User: How can a binder grip a surface that mixes exposed hydrophobic side chains, charged helical residues and loops whose backbone offers hydrogen bonds? The target is a bacterial DUF433 domain-containing protein, and the binder is an 87-residue minibinder.

Target sequence: MTAEAPVIHRDPEILGGTRVFVGTRVPMKTLLDYLEVGDSLDEFLDYFPSVGREQAIAALEMDASKR

Starting binder: SEKEDLKKLADLVKEIKKLFEKGADDPAVQLEIFKKIADFRLKIKSKKILLVIGRAYEIASQDPGMSDKDLIKLFISEMAELVKEYQ

Folding the sequences together gives this model.
């Protein structure tokens, strides 16, 4: 069964409405920042156990589709 | 350089402390602080600073009782400690 909930959302009570991974307080932008400095996805997930691998992949697919 | 990034971090810490002192409970001030932290990453390349910022986000994610105000206190504490290591 595939989850249909968004992987990224804004909530005014979470970091003032910053886009975060659903279920966390980790900004979507943080993933991009870590990759930009040379970390792998696996390294990012080690630092952020609150973020699921499927969430991170979906966010990267969303970002790539806008290019 | 790492030293240039740490000087920029020291300036950020001073700016955030000033904002926090004047409006720690004001959601608009809290949002301004979060935006400054997020935008600050664009000014630096230091992985140490990136990791300190990232660690704070994860700590907050693991602690449902931590308010946005508490997270800002954590940012200030962690970033100030990093600045002290290099002064």
């Amino acid at each position: 069964m595939t989850a249909e909930a968004p992987v990224i959302h804004r909530d005014p009570e979470i970091l003032g409405g910053t886009r975060v991974f659903v279920g966390t307080r980790v900004p979507m932008k943080t993933l991009l920042d870590y990759l930009e400095v040379g970390d792998s996805l696996d390294e990012f997930l080690d630092y952020f156990p609150s973020v699921g691998r499927e969430q991170a992949i979906a966010a990267l697919e969303m970002d790539a589709s806008k290019r | 350089s790492e030293k240039e990034d740490l000087k920029k971090l020291a300036d950020l810490v001073k700016e955030i402390k000033k904002l926090f002192e004047k409006g720690a409970d004001d959601p608009a001030v809290q949002l301004e602080i979060f935006k400054k932290i997020a935008d600050f990453r664009l000014k630096i390349k230091s992985k140490k600073i990136l990791l300190v910022i990232g660690r704070a986000y994860e700590i907050a994610s693991q602690d449902p009782g931590m308010s946005d105000k508490d997270l800002i206190k954590l940012f200030i504490s962690e970033m100030a400690e990093l600045v002290k290591e290099y002064q």

Expert: It has to cover the nonpolar groups while giving partners to the polar groups it shields from water. Every structure and binding outcome here is computed, not measured.

In the starting model, binder helix 2 lies against target L15, G16, D33 and E36. Helix 3 runs across target Y34, Y47 and F48 and reaches the loop around R25. Binder D68, on helix 4, hydrogen-bonds to the backbone of target L15.

User: Can you tell me whether substituting F34→G, E58→G, S61→D and D63→S in the binder damages the interface?

Expert: Yes, predicted binding suffers greatly against the starting design, and no reliable pose emerges. Binder F34 originally rests on target L15, E58 hydrogen-bonds to target S50, and S61 to the backbone of target R25, which binder D63 only grazes. Several contacts are disturbed at once, so no single substitution can be blamed.

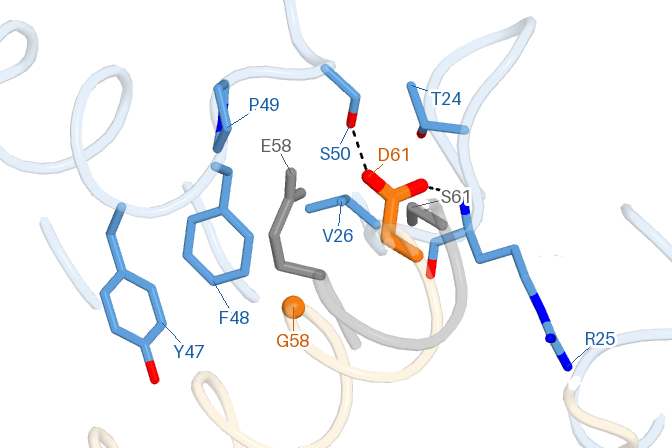
Binder S61→D and E58→G near target T24, R25, F48 and S50, with old side chains gray, new ones orange and target residues blue. Only one of the repeated predictions is pictured each time, with dashes for its possible hydrogen bonds; the description keeps to bonds found in a majority of the models.

User: Up, down or flat: how does the variant with L42→E, G54→F, Y57→D and E58→S affect binding?

Expert: Down, steeply, in the prediction. Binder L42 and G54 hardly touch the target, but on helix 3, Y57 covers target L15, V26 and P27, and E58 lies against target F48, P49 and S50. The variant has no dependable pose, perhaps because it gives up that packing, though the substitutions cannot be separated.

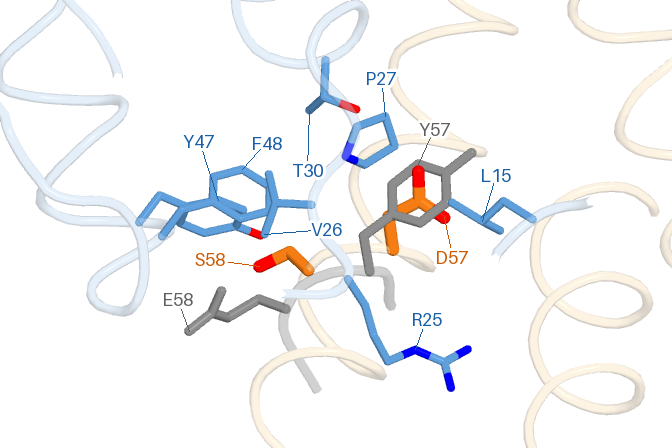
Binder E58→S and Y57→D near target L15, V26, P27 and F48.

User: How does G54→A fare against the best design so far, still the starting one?

Expert: It is predicted to fare better. Glycine on helix 3 only brushes target Y34 and F48, whereas alanine nestles against target Y47 and F48. Its methyl group probably fills a small gap and may steady the helix.

Elsewhere, binder D39 gains a salt bridge to target K29 while nearing the like-charged target D33, and binder R41 meets target Y34. Binder K47 loses its bridge to target D39, and binder L50 leaves target Y34. G54→A is carried forward.

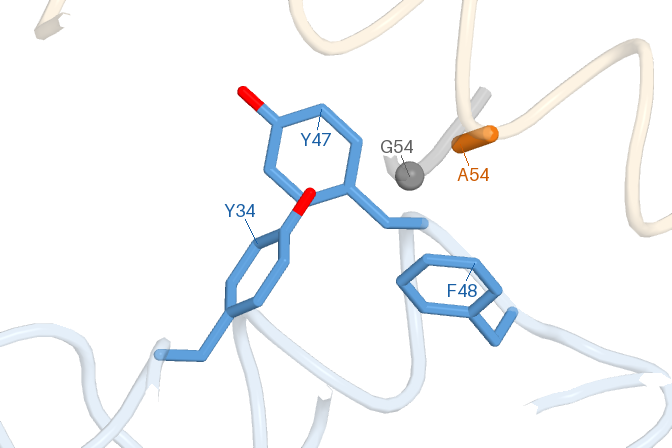
Binder G54→A beside target Y34, Y47 and F48.

User: Could A38→R weaken the interaction?

Expert: Yes, it is expected to weaken it severely. Binder A38, on helix 2, scarcely reaches target D33, and with arginine the binder cannot be placed with confidence. A long cation near target K29 may be hard to accommodate in this particular design, but the contacts do not establish a cause.

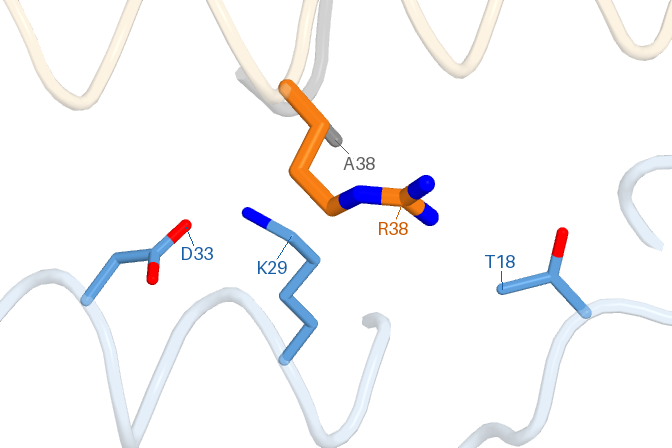
Binder A38→R, laid onto the earlier pose, near target T18, K29 and D33.

User: I wonder whether D68→L makes this a weaker binder.

Expert: Yes, a much weaker one by prediction, with no trustworthy pose. In the best design so far, binder D68 touches target L15 and hydrogen-bonds to the backbone of L15 and G16. Leucine has a similar branched shape but no oxygens on its side chain, which suggests that those hydrogen bonds matter.

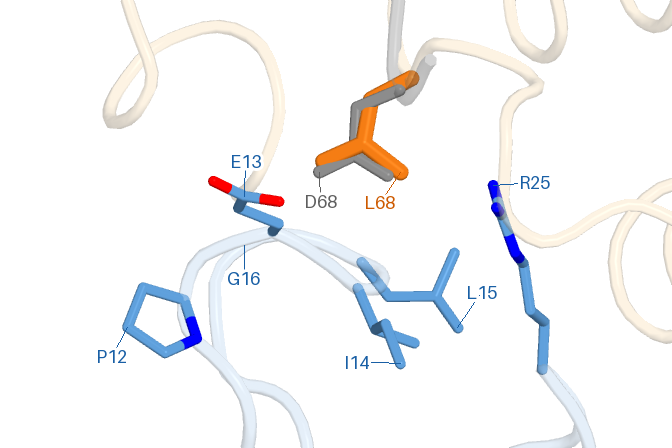
Binder D68→L, laid onto the earlier pose, near target L15, G16 and R25.

User: Does D68→R make it a better binder?

Expert: No, a far worse one in the model, again without a settled pose. Arginine is a hydrogen-bond donor, so it probably cannot replace aspartate as an acceptor for the target backbone at L15 and G16. It would also bring positive charge near target R25.

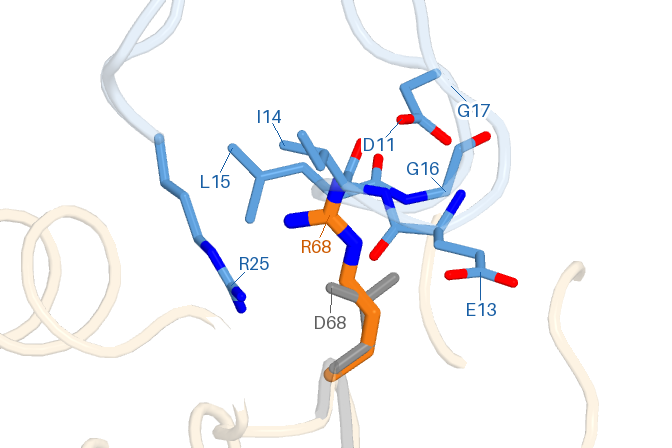
Binder D68→R, laid onto the earlier pose, near target E13, L15, G16 and R25.

User: Can you tell me whether F34→W damages the interface?

Expert: Yes, computed binding suffers badly. Binder F34, on helix 2, makes a hydrophobic contact with target L15, and the tryptophan variant yields no convincing complex. The larger double ring may simply not fit there.

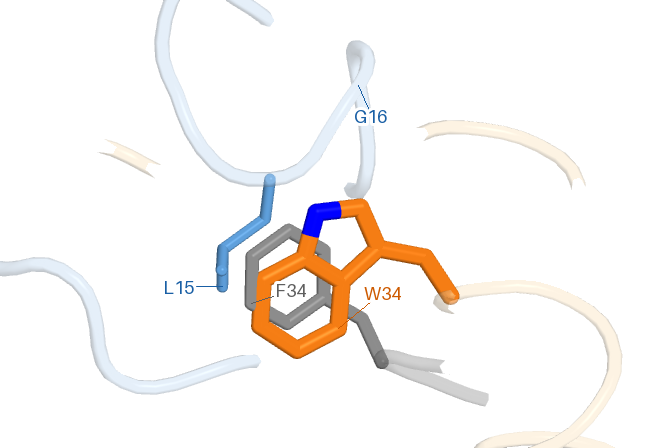
Binder F34→W beside target L15 and G16.

User: Up, down or flat for F34→L with R41→Q?

Expert: Down, by a wide predicted margin, and the pose becomes uncertain. On helix 2, F34 touches target L15, while R41 leans on target Y34 and forms a salt bridge with target D39. Leucine stays hydrophobic, but neutral glutamine cannot keep the bridge. That is a plausible cause, although this variant does not isolate it.

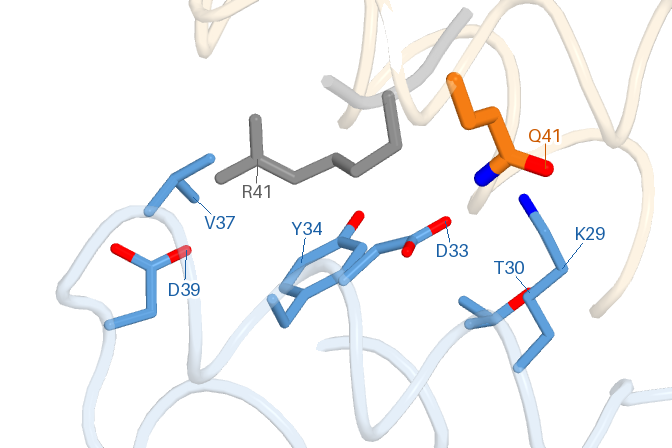
Binder R41→Q near target D33, Y34, V37 and D39.

User: How does R41→L with L50→A fare against the best design so far?

Expert: It is predicted to fare much worse, with no reliable placement. Leucine cannot reproduce the ion pair between binder R41 and target D39, and alanine shortens the helix 3 side chain that rests on target Y47. Either loss could contribute.

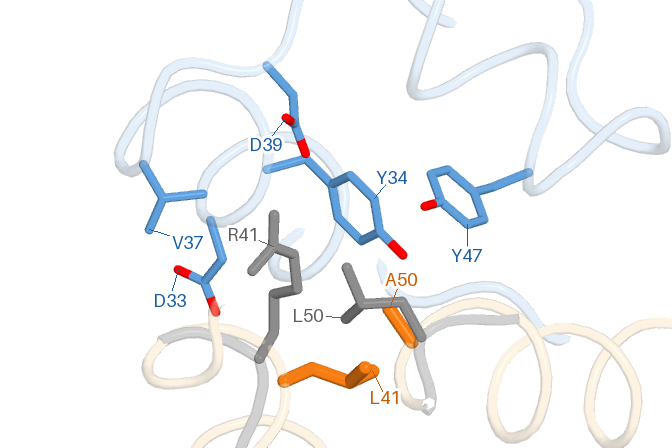
Binder R41→L and L50→A, laid onto the earlier pose, near target Y34, D39 and Y47.

User: Could E58→R weaken the interaction?

Expert: Yes, the prediction is a sharp weakening, with no well-defined pose. Binder E58 fits against target F48, P49 and S50 and hydrogen-bonds to both the side chain and backbone of S50. Arginine, longer and oppositely charged, presumably cannot match that arrangement.

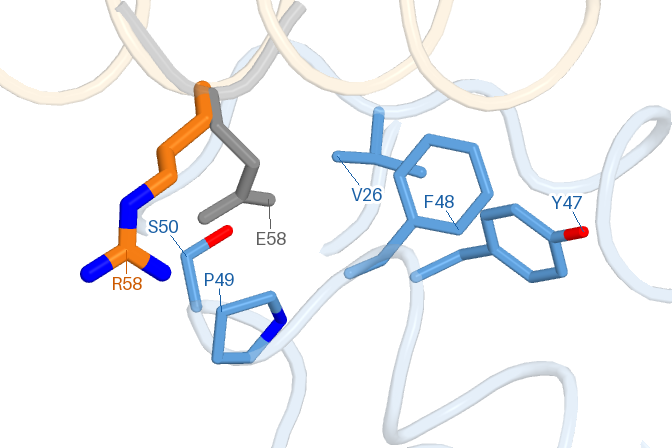
Binder E58→R, laid onto the earlier pose, near target F48, P49 and S50.

User: I wonder if F34→L with L50→K makes this a weaker binder.

Expert: Not weaker; it is predicted to be stronger, in fact. Binder L34 keeps the contact that phenylalanine makes with target L15. On helix 3, K50 retains the packing on target Y47 and adds target Y34 and a salt bridge to target D39, while binder D63 loses a backbone hydrogen bond to target R25.

Lysine seems to suit this spot, laying its hydrocarbon stem along the rings and its charged tip by the acid. Neither substitution is tested alone, and both are carried forward.

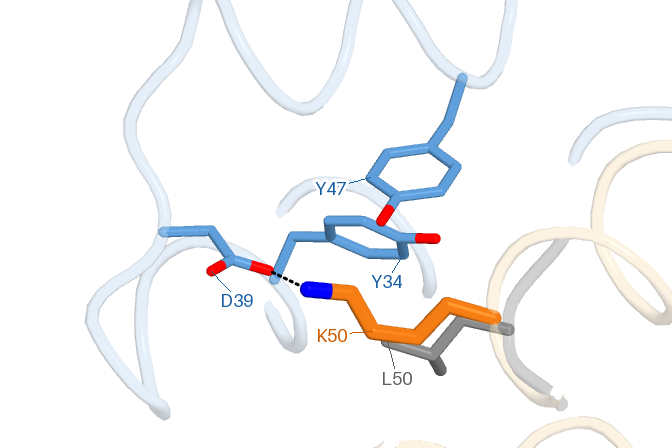
Binder L50→K beside target Y34, D39 and Y47.

User: Does R41→Y with L42→H make it a better binder?

Expert: No, a far worse one by prediction, and the pose shifts. Binder R41 engages target Y34 and D39, and L42 touches target D33. Their replacements both end up at target L15, tyrosine packing against it and histidine bonding to its backbone. Binder L31 and L34 lose their hold on that loop, and binder D39 parts from target K29. New contacts, including a bridge from binder K47 to target E36, apparently do not compensate.

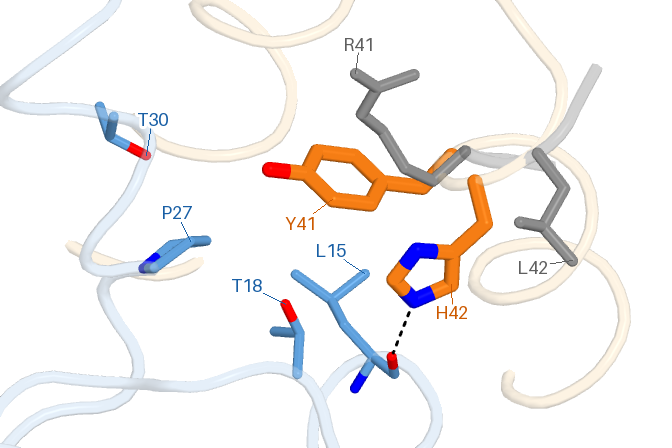
Binder R41→Y and L42→H, with the old binder laid onto the new pose, near target L15, T18, P27 and T30.

User: Can you tell me whether K3→R, L6→F, A38→R and L51→K together damage the interface?

Expert: No, they are predicted to benefit binding, and all four are carried forward. Positions 3 and 6, on helix 1, have no lasting target contact before or after, and K51 touches target Y47 less than L51 does. Where A38 barely reaches target D33, R38 lies along target P27 and K29, despite sharing the lysine's charge.

That packing may help, but A38→R alone is strongly unfavorable in the earlier design. Its effect seems to depend on its companions or on the inherited L34 and K50, and the contacts do not say which.

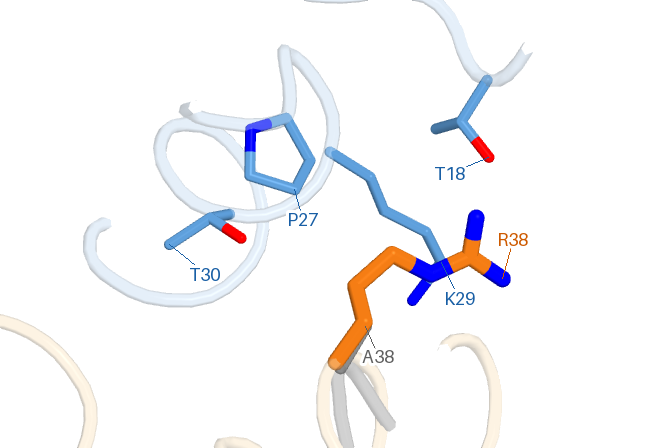
Binder A38→R near target T18, P27, K29 and T30.

User: Up, down or flat for D68→Y?

Expert: Down, heavily, in the prediction, with no credible pose. A bulky neutral ring replaces the compact carboxylate that bonds to the backbone of target L15 and G16. Tyrosine can hydrogen-bond too, but its hydroxyl probably sits too far out.

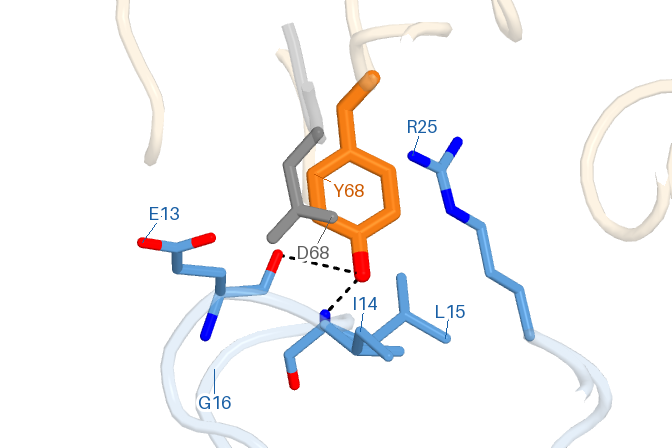
Binder D68→Y near target I14, L15, G16 and R25.

User: How does L42→G with D68→E fare against the best design so far?

Expert: It fares far worse in the model. Binder E68 keeps the backbone bond to target L15 and gains a salt bridge to target R25, but loses the bond to target G16. Binder L42 packs against target D33 and E36, whereas glycine only skims D33 and V37 and may loosen helix 2. Keeping the charge at 68 is not enough here, though the glycine could account for much of the loss.

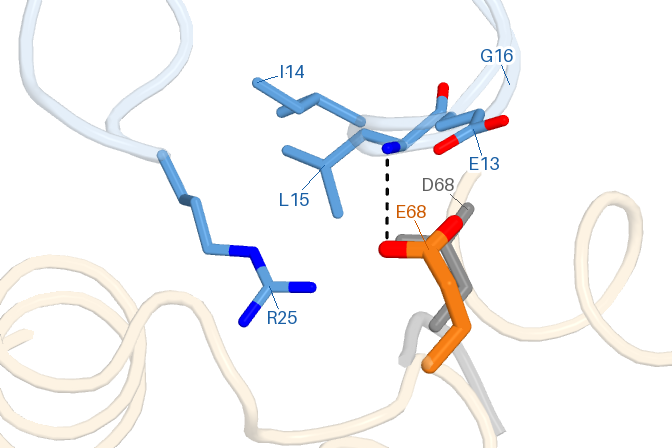
Binder D68→E near target L15, G16 and R25.

User: Could R38→D weaken the interaction?

Expert: Yes, it is expected to weaken it greatly. Aspartate forms a salt bridge with target K29, but gives up arginine's packing on target P27 and K29 and sits near the acidic target D33. Binder D39 loses its own bridge to K29, and binder R41 leaves target Y34 and pairs with target D33. The new ion pairs appear not to repay the lost packing.

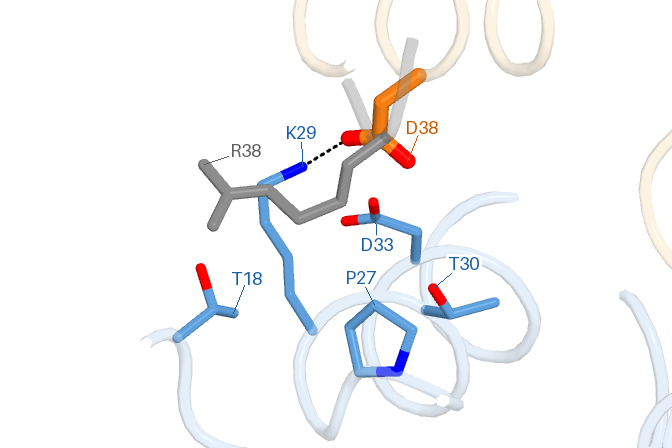
Binder R38→D near target P27, K29 and D33.

User: I wonder whether Y57→I makes this a weaker binder.

Expert: Yes, predicted binding is much weaker. Binder Y57 spans target P27 and F48, while isoleucine touches V26 and F48. Some contacts form elsewhere, but binder R38 comes off target P27 and K29, and binder D39 loses its salt bridge. The long, flat ring may support the neighboring contacts in a way a short, branched side chain cannot.

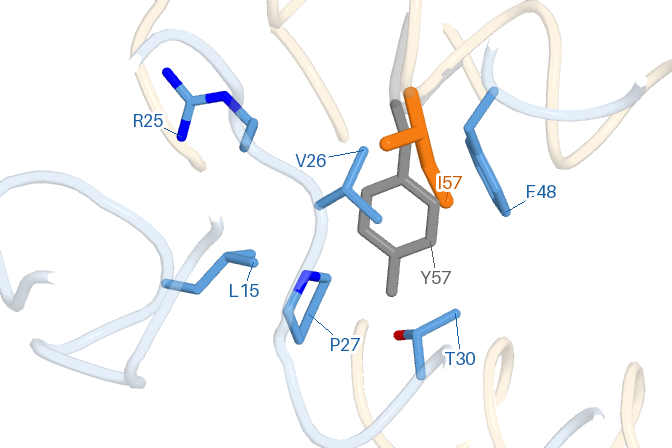
Binder Y57→I near target V26, P27 and F48.

User: Does S61→D with Q62→Y make it a better binder?

Expert: No, it is modelled as far worse, with no clear pose. On helix 3, S61 tucks against target T24 and bonds to the backbone of target R25, while Q62 only grazes target S50. Aspartate may be too large or too charged for that spot. Both variants containing it fare poorly, but neither tests it alone.

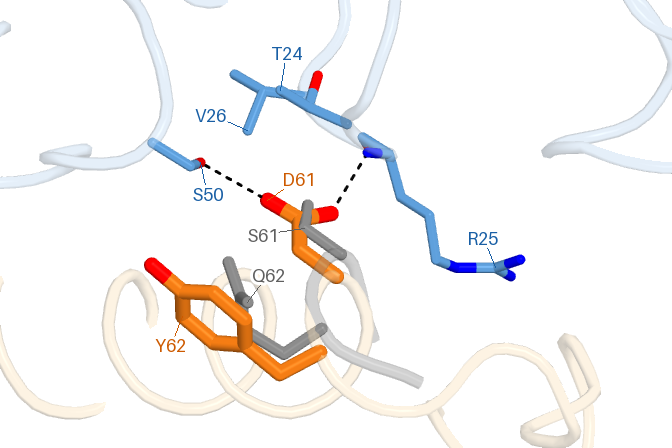
Binder S61→D and Q62→Y near target T24, R25 and S50.

User: Can you tell me whether A54→T damages the interface?

Expert: Yes, predicted binding suffers severely, and no dependable complex emerges. Binder A54 sits against target Y47 and F48. Since alanine outperforms both glycine and threonine, the space probably admits a methyl group and little more. Threonine also brings a polar hydroxyl and is less suited to a helix.

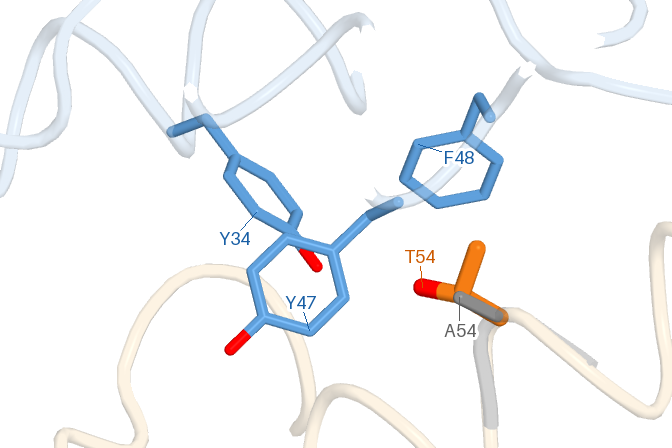
Binder A54→T, laid onto the earlier pose, near target Y34, Y47 and F48.

User: Which design is best overall?

Expert: The one carrying K3→R, L6→F, F34→L, A38→R, L50→K, L51→K and G54→A. It is predicted to bind far better than the start, with a confidently modelled interface.

Final binder: SEREDFKKLADLVKEIKKLFEKGADDPAVQLEILKKIRDFRLKIKSKKIKKVIARAYEIASQDPGMSDKDLIKLFISEMAELVKEYQ

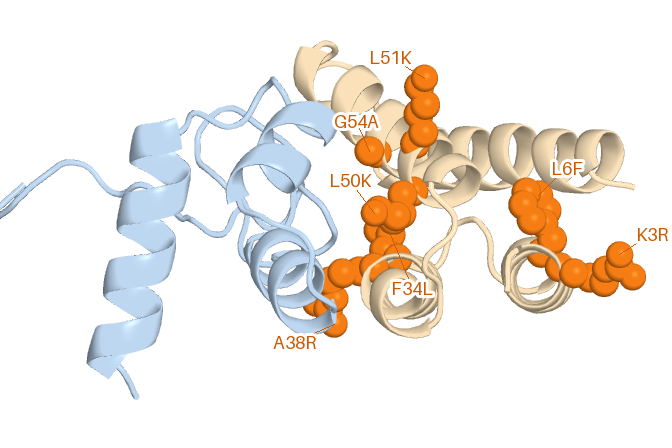
The whole final complex, with the target pale blue, the binder pale orange and side chains that differ from the start as orange spheres.

User: What does this target want from a binder?

Expert: The predictions favor closely fitted polar groups at the target's loops: aspartate at binder position 68 for the L15 and G16 backbone, glutamate at 58 for S50 and, less certainly, serine at 61 for the R25 backbone. Between these, they favor alanine at 54 against target Y47 and F48, tyrosine at 57 across target P27 and F48, and a moderately sized hydrophobic residue at 34 on target L15.

Evidence from combined substitutions points to long cations at binder 41 and 50, which pack on target Y34 and pair with target D39, and to keeping leucine at 42. Arginine at 38 beats aspartate in the final setting, but is not favored in every background.

The predictions argue against tryptophan at 34, threonine at 54, isoleucine at 57, reversing the charge at 58 and removing the carboxylate at 68. They also warn against trading existing packing for a new salt bridge.